# Mutations in an antibody Fv against a histidine kinase/HSP90-like ATPase domain

Target, a histidine kinase/HSP90-like ATPase domain-containing protein from Eubacteriales: MNRMSLTVPASDEWGLVVRTSLGAVGVMANLSLDVIDDLRSAVEEAFDLVTHQERLVEKVTLSCKIEDGLIHIILEAQRAPDAQACDLMDPEVAQLIIGTLVTEVKLEGDQCGIYTVKMSLPTGA

Starting Fv: VH: QVQLQESGPGLVQPSQSLSITCTVSGFSLTDVFIHWVRQSPGKGLEWLGVIYLAGSSAYNAAFISRLSISKDNSKSQVFFKMNSLQTNDTAIYFCVRETDDTNALDYWGQGTLVTVSA VL: DVLMTQTPLSLPVSLGDQASISCRSSQTLQDLSGWIDLEWYLQKPGQSPKLLIYKISKRFSGVPDRFSGSGSGTDFTLKISRVEAADLGVYYCFQGLFEPHTFGGGTKLEIK

Co-folded model of the target and the binder:
Amino acid sequence: MNRMSLTVPASDEWGLVVRTSLGAVGVMANLSLDVIDDLRSAVEEAFDLVTHQERLVEKVTLSCKIEDGLIHIILEAQRAPDAQACDLMDPEVAQLIIGTLVTEVKLEGDQCGIYTVKMSLPTGA
Amino acid sequence: QVQLQESGPGLVQPSQSLSITCTVSGFSLTDVFIHWVRQSPGKGLEWLGVIYLAGSSAYNAAFISRLSISKDNSKSQVFFKMNSLQTNDTAIYFCVRETDDTNALDYWGQGTLVTVSA
Amino acid sequence: DVLMTQTPLSLPVSLGDQASISCRSSQTLQDLSGWIDLEWYLQKPGQSPKLLIYKISKRFSGVPDRFSGSGSGTDFTLKISRVEAADLGVYYCFQGLFEPHTFGGGTKLEIK
């Protein structure tokens, strides 16, 4: 099983590193340019979603696995341990955008925000 | 073969802490999520929390003030700790696997009974 | 919290009968992206629960095709076309879409 994992600080400049790393994975896996572009766009939206929440996010981890003709991607926010009272956020717009770029997306979150985004799409022929 | 096995104290006095170790085999903890679920006569099955691939955790809000989940990937162990136990925390505690193949609770440990009594 | 209501609580059957178990959720178990997370588990006496069905209707590896899941929205059904002795136990539905994830109260499938 080939799984790549990358952990970065939760800041916008490090989001570039995450997107770039996925581009490299896509080239390594011989994905089409269209699939790579969709993947990078989906991860950009996912990174913004998990880092722009009411709880402090310290790090973000990207995990990728290619298996059985699918690429599986997990973006996981490592949030600071201090809980705060939070208003309910509305992830619907981000979920709709990501959903147009990948085959499946699942958001995991609480009243403070989304802390995990799971995505998958076919690797193509 | 996939296996999960819980090891816990059996008997705990009220107000004490509970520690359970889940030891896994047949897969790597870097590839899975591990959930904790308990089963009691009064409340049935209750989801308690989950630890993700990189070690971030999420908890049922009812338990978040007294529950922590951690793991050691190199030892193939997941650690469950719950503070301030009361008699209504008496239950069978399970560690449970989820993979991104099913996104479901596909393999459960045998469970460990924890009895909280004075 | 999403409430999962199962009916009936007890379902007596004869071997070879068809059985049908209902699960109703207090809100739709499909998000806007189309993700669906409704599962069925069987717990035999003295054992841990075992996964039968995930994503409403997909059978887990090794589960006989006499088990089928169906439903949408808030209403879900597990059917067993010909009950065997190995099928006896307590069935639970589960939603893994919204935190906290929640189980139904269980349906005991029993003889007579």

The site is a β-sheet face and a neighbouring helix. The heavy chain (HC) meets target Arg3, Lys65, Ile74, Glu76 and Lys118, while the light chain (LC) covers strand residues Glu104 to Lys106 and helical Gln95. Antibody residues carry an HC or LC prefix, unprefixed residues are the target's, and numbering is sequential along each chain. All structures and outcomes here are computed; none is measured. Each mutant is made from, and compared with, the current lead, initially the starting Fv.

## HC p.Tyr52Leu + p.Leu53Tyr

In CDR-H2, HC Tyr52 contacts Glu76 and Tyr115 and hydrogen-bonds to Glu108. HC Leu53 rests on Ile74, its backbone bonding to Glu76. Predicted affinity is essentially unchanged, and the current lead stays. Both bonds disappear, but HC Tyr53 reaches Ser63 and HC Asn103 bonds to Lys118, perhaps compensating.

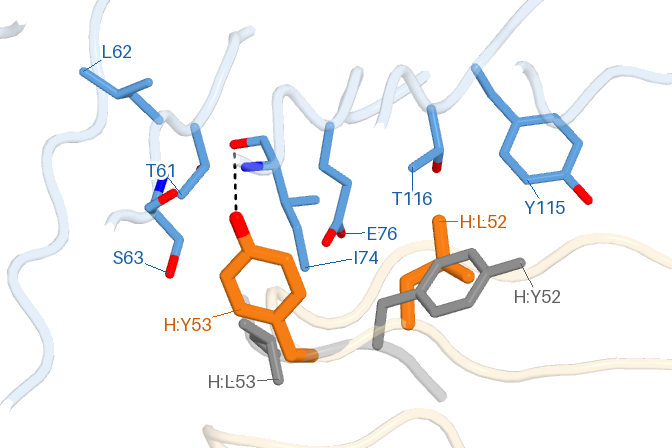
HC p.Tyr52Leu + p.Leu53Tyr near Ser63, Ile74, Glu76 and Tyr115, with old side chains gray, new ones orange and target residues blue. Each close-up shows one of several predicted models, with close polar atoms joined by dashes; some don't hold up in repeat predictions, and the text doesn't count them.

## LC p.Asp31Asn

LC Asp31, in CDR-L1, lies against Gln95 and hydrogen-bonds to it. The mutant is a better predicted binder and becomes the current lead. LC Asn31 stays against Gln95 and bonds to the Val105 backbone, while LC Trp35 gains contact with Lys118. Unlike a carboxylate, the amide can donate a hydrogen bond, which probably suits this strand.

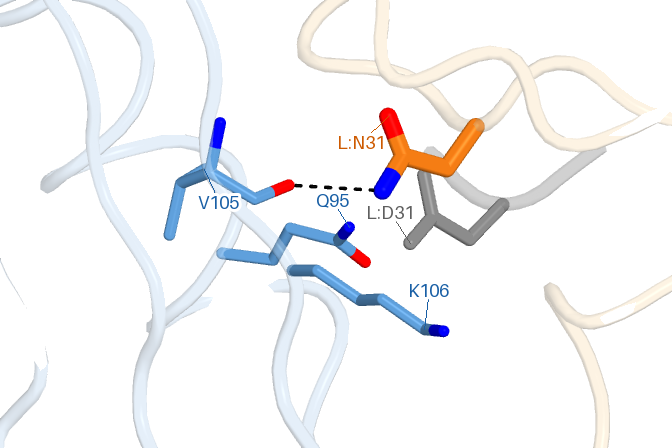
LC p.Asp31Asn with Gln95, Val105 and Lys106.

## LC p.Ile36Asn + p.Glu99Ile

LC Ile36 has no stable target contact. LC Glu99, in CDR-L3, bonds to Tyr115 but sits near the like-charged Glu108. The mutant scores level with the current lead and is set aside. LC Ile99 packs against both target residues. Relief of repulsion may be offset by lost polar contacts, including the HC Asp101 salt bridge to Lys65.

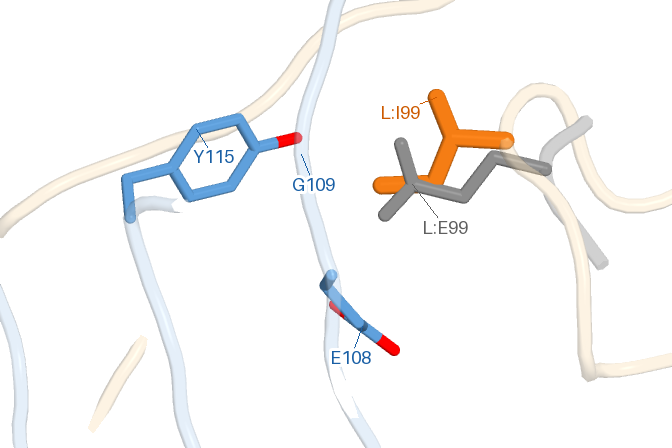
LC p.Glu99Ile with Glu108, Gly109 and Tyr115.

## HC p.Thr30Trp + p.Leu53His

HC Thr30 grazes Arg3, and HC Leu53 contacts Ile74 and Glu76. Predicted affinity is far lower, and the pair is dropped. The complex cannot be modelled reliably, so contacts offer no explanation and neither mutation can be singled out.

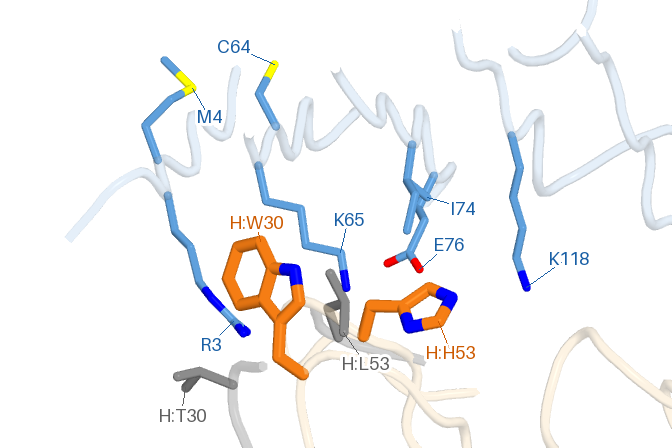
HC p.Thr30Trp + p.Leu53His with Arg3, Lys65, Ile74 and Glu76.

## LC p.Leu38Phe + p.His101Tyr

LC Leu38 makes no lasting target contact, and LC His101, in CDR-L3, only brushes Lys106. This mutant is expected to be a stronger binder and becomes the current lead. LC Tyr101 bonds to both Lys106 and Glu108, plausibly because its hydroxyl reaches further and can both accept and donate. LC Phe38 stays off the target, but its contribution cannot be separated.

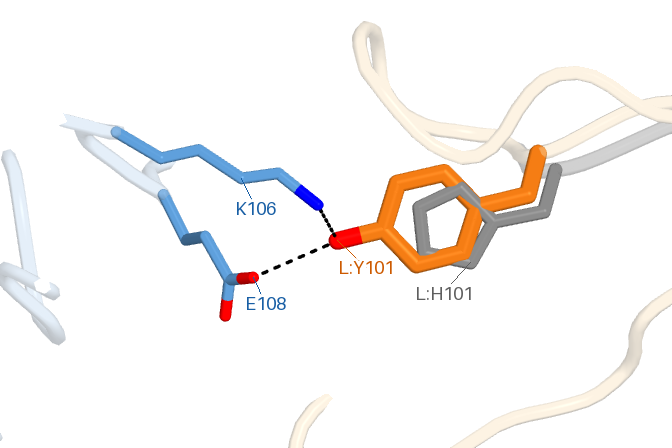
LC p.His101Tyr with Lys106 and Glu108.

## LC p.Ile36Val + p.Phe98His

Neither LC Ile36 in CDR-L1 nor LC Phe98 in CDR-L3 steadily touches the target. Predicted affinity is higher, and both mutations are carried forward. The new residues also stay clear, so direct contacts do not explain the gain. Loop adjustment is possible: HC Asp100 now meets Ile74, and LC Ser33 meets Glu104 while losing a bond to Gln95.

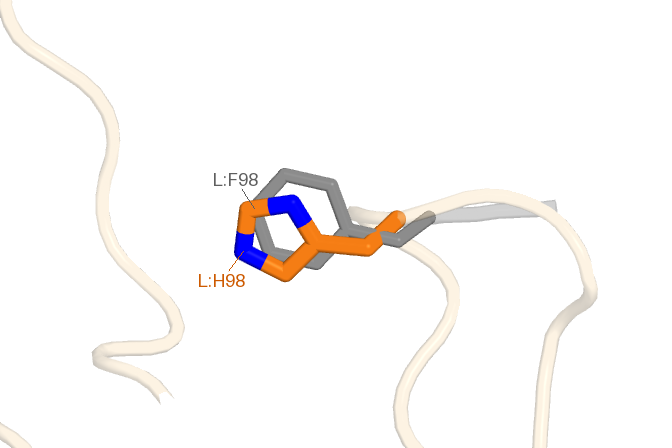
LC p.Phe98His, with no target residue close enough to draw.

## HC p.Asn103Asp + LC p.Glu99Ser

HC Asn103, in CDR-H3, skims Lys118, and LC Glu99 bonds to Tyr115 beside Glu108. The mutant is a comparable predicted binder and is not retained. HC Asp103 forms a salt bridge with Lys118, but LC Ser99 gives up Tyr115. Bonds from HC Tyr52 to Glu108 and LC Tyr101 to Lys106 also go, possibly cancelling any benefit.

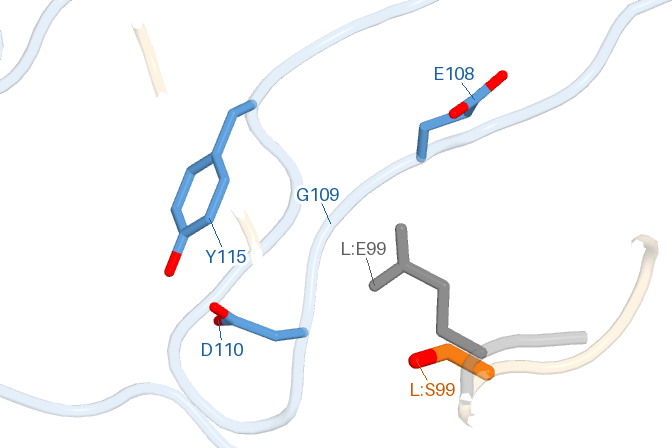
LC p.Glu99Ser with Glu108, Gly109, Asp110 and Tyr115.

## LC p.Trp35Arg

LC Trp35, in CDR-L1, lies across Glu104, Val105, Lys106 and Lys118. The mutant scores far below the current lead and is rejected. LC Arg35 keeps only Glu104 and Lys106 as packing partners and brings positive charge near both lysines. Lost aromatic surface and repulsion probably both matter, and CDR-H2 also loses backbone bonds to Glu76.

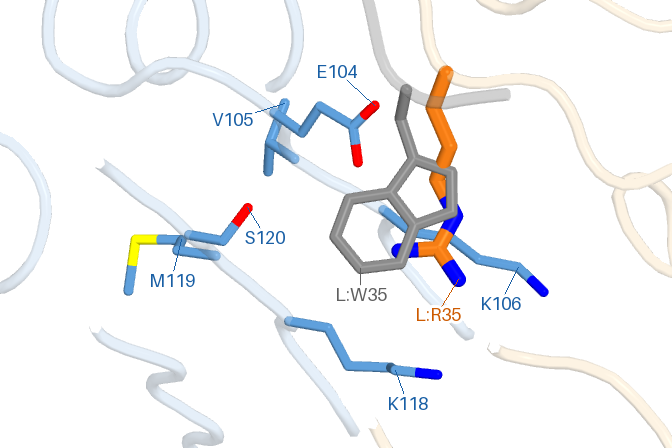
LC p.Trp35Arg with Glu104, Val105, Lys106 and Lys118.

## LC p.Ile56Val + p.Glu99Ser

LC Ile56, in CDR-L2, has no persistent target contact, whereas LC Glu99 bonds to Tyr115. The result is a poorer predicted binder, which is discarded. Neither new residue holds the target, and LC Tyr101 again loses its Lys106 bond. HC Asp103 may have masked a cost of the serine earlier, or the valine may be responsible.

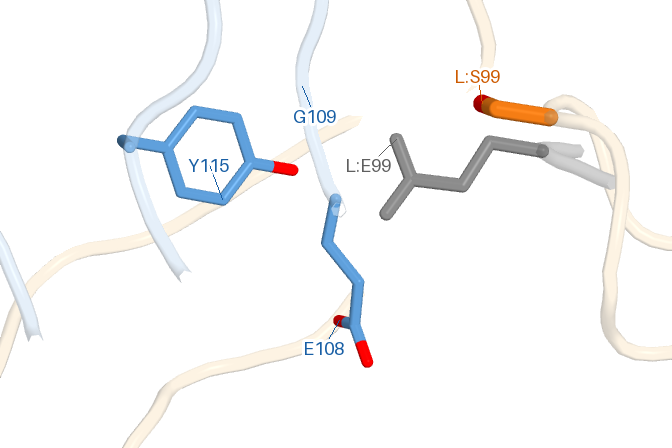
LC p.Glu99Ser with Glu108, Gly109 and Tyr115.

## HC p.Thr30Asp + p.Ser56Arg

HC Thr30 has marginal contact with Arg3. HC Ser56, in CDR-H2, bonds to Glu76 through both backbone and side chain. A much weaker binder is expected, so the current lead stands. HC Asp30 remains peripheral. HC Arg56 pairs with Asp110 but approaches the like-charged Arg79 and abandons Glu76, as do HC Tyr52 and HC Gly55. That disruption is the likelier cause.

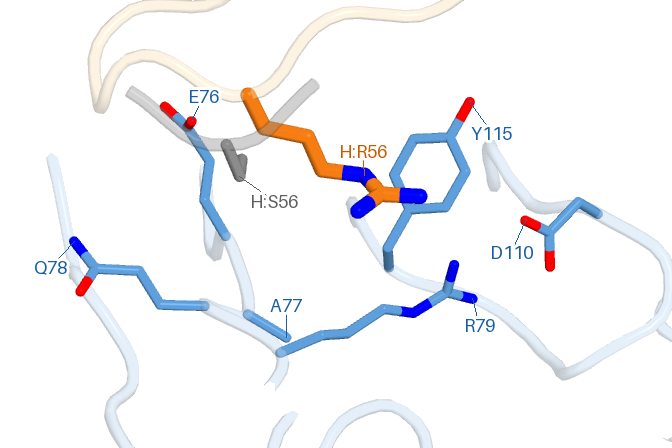
HC p.Ser56Arg with Glu76, Arg79, Asp110 and Tyr115.

## LC p.Phe60Ala + p.Leu97Gly

LC Phe60, in CDR-L2, is not in steady contact, and LC Leu97, in CDR-L3, grazes Lys106. Predicted affinity is lower, and neither mutation is kept. Their own contacts hardly change, but LC Ser33 loses Glu104 and LC Tyr101 its bond to Lys106. Removing two large side chains may loosen the loops.

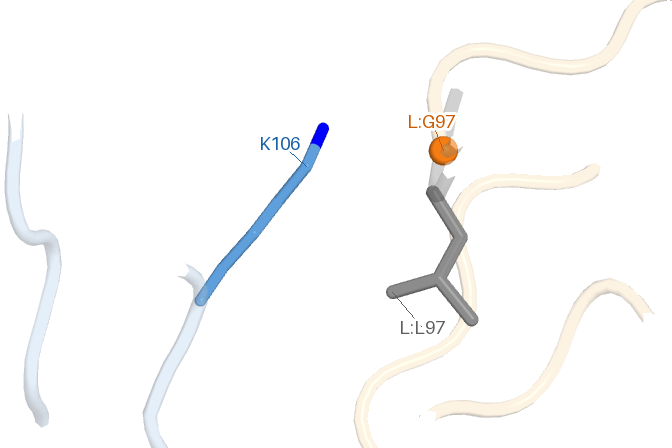
LC p.Leu97Gly with Lys106.

## LC p.Asp37Pro

LC Asp37, at the end of CDR-L1, forms a salt bridge with Lys106. The mutant scores below the current lead and goes no further. LC Pro37 touches the lysine but cannot balance its charge, and may also strain the loop.

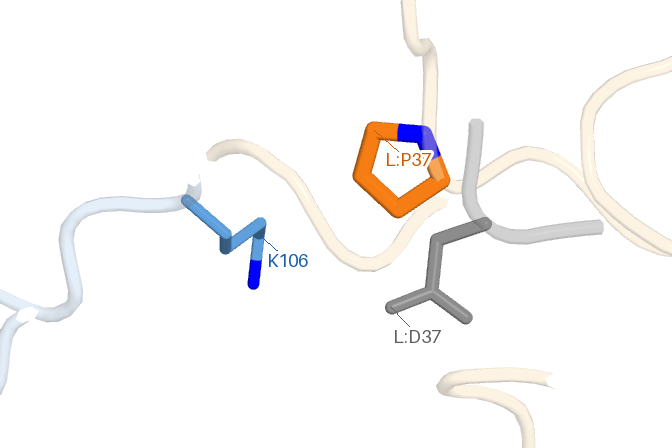
LC p.Asp37Pro with Lys106.

## HC p.Ala54Phe

HC Ala54, in CDR-H2, sits on Thr61, with backbone bonds to Glu76 and Gln78. The mutant is a far poorer predicted binder and is dropped. HC Phe54 packs against Thr61 and Glu76, but the Gln78 bond is lost, along with packing by HC Tyr52 and HC Ala58. The ring appears too large for this close-fitting turn.

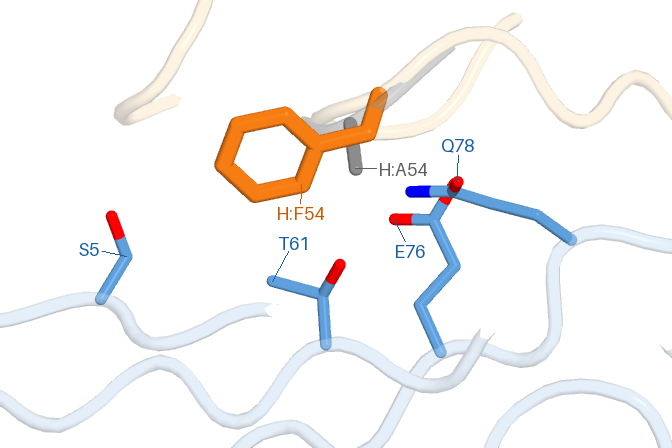
HC p.Ala54Phe with Thr61, Glu76 and Gln78.

## LC p.Gly34Met

LC Gly34, in CDR-L1, lightly touches Glu104. Predicted affinity is lower, leaving the current lead in place. LC Met34 adds no firm contact, and LC Asn31 loses its bond to the Val105 backbone. The loop may need glycine's conformational freedom.

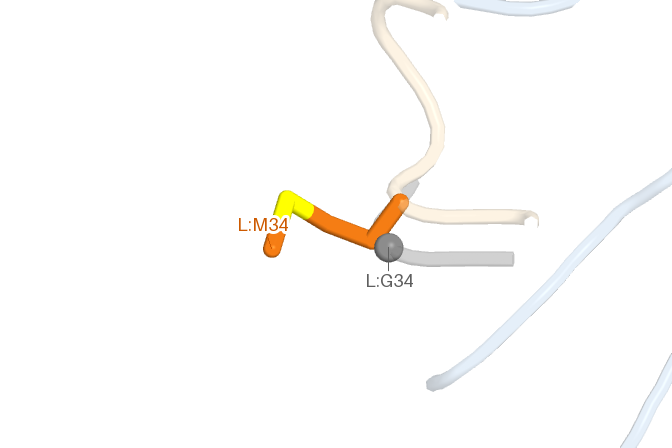
LC p.Gly34Met, with no target residue near enough to draw.

## HC p.Gly55Phe

The backbone of HC Gly55, in CDR-H2, bonds to Glu76. This mutant is expected to be a weaker binder and is rejected. HC Phe55 scarcely reaches Glu76, and HC Ser56 loses its backbone bond there too, suggesting that a large side chain distorts the turn.

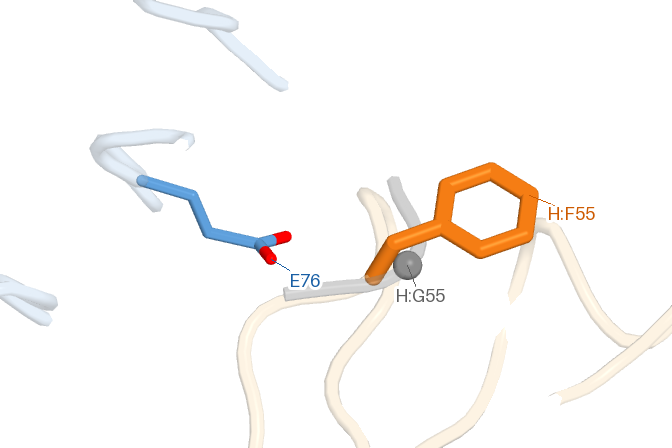
HC p.Gly55Phe with Glu76.

## LC p.Leu32Asn + p.Leu97Met

LC Leu32, in CDR-L1, rests on helical Leu96, and LC Leu97 brushes Lys106. The mutant scores on a par with the current lead, which stays. LC Asn32 keeps Leu96 and bonds to Gln95 and the Leu96 backbone, while LC Met97 remains marginal. The new bonds may merely repay the cost of shedding water from a polar group.

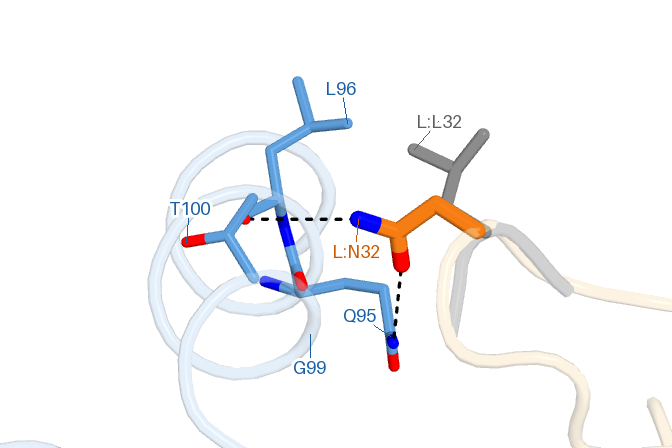
LC p.Leu32Asn with Gln95, Leu96, Gly99 and Thr100.

## HC p.Asp101Phe + LC p.Trp35Leu

HC Asp101, in CDR-H3, pairs with Lys65 close to Glu67, and LC Trp35 spans Glu104 to Lys106 and Lys118. Predicted affinity is much lower, and the pair is discarded. HC Phe101 trades the salt bridge for contact with Asp68. LC Leu35, like the arginine before it, loses Val105 and Lys118, and CDR-H2 again loses bonds to Glu76. This points to a need for the large ring, although either mutation could contribute.

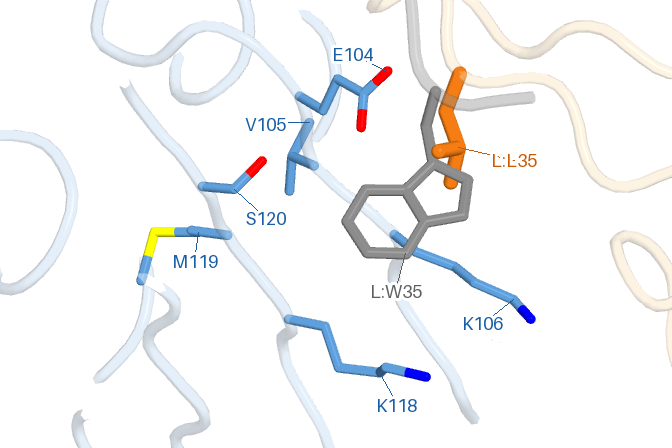
LC p.Trp35Leu with Glu104, Val105, Lys106 and Lys118.

## The final design and what the predictions favor

The best design carries LC p.Asp31Asn + p.Ile36Val + p.Leu38Phe + p.Phe98His + p.His101Tyr. It is a far better predicted binder than the starting Fv, with a confidently modelled interface.

Final Fv: VH: QVQLQESGPGLVQPSQSLSITCTVSGFSLTDVFIHWVRQSPGKGLEWLGVIYLAGSSAYNAAFISRLSISKDNSKSQVFFKMNSLQTNDTAIYFCVRETDDTNALDYWGQGTLVTVSA VL: DVLMTQTPLSLPVSLGDQASISCRSSQTLQNLSGWVDFEWYLQKPGQSPKLLIYKISKRFSGVPDRFSGSGSGTDFTLKISRVEAADLGVYYCFQGLHEPYTFGGGTKLEIK

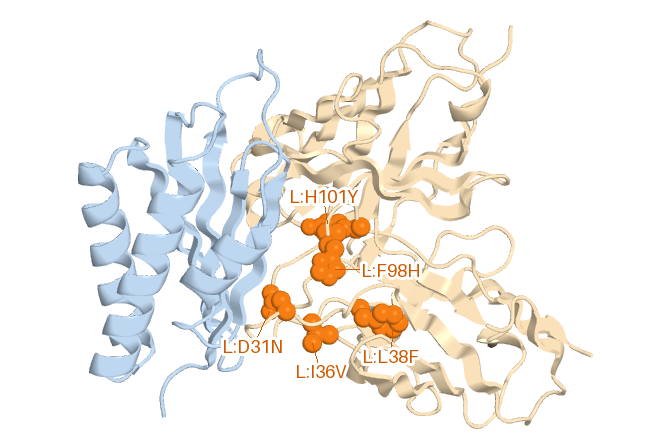
The final complex, with the target pale blue, the Fv pale orange and side chains that differ from the start as orange spheres.

Around Glu76, the predictions favor a compact CDR-H2 turn, with HC Ala54, HC Gly55 and HC Ser56 presenting backbone hydrogen bonds. Along Glu104 to Glu108, they favor a broad aromatic at LC 35, a neutral amide at LC 31 and an acid at LC 37, with glycine at LC 34 and probably tyrosine at LC 101. The modelled interface also pairs Arg3, Lys65 and Lys118 with the acids HC Asp31, HC Glu98, HC Asp100 and HC Asp101, though none is tested alone.

HC 52, HC 53 and LC 32 tolerate some substitutions in paired mutants, and removing the LC Glu99 charge brings no predicted gain in any combination tried. The predictions argue against bulky residues at HC 54 to 56, positive charge between Lys106 and Lys118, and giving up the LC Trp35 ring or the LC Asp37 salt bridge.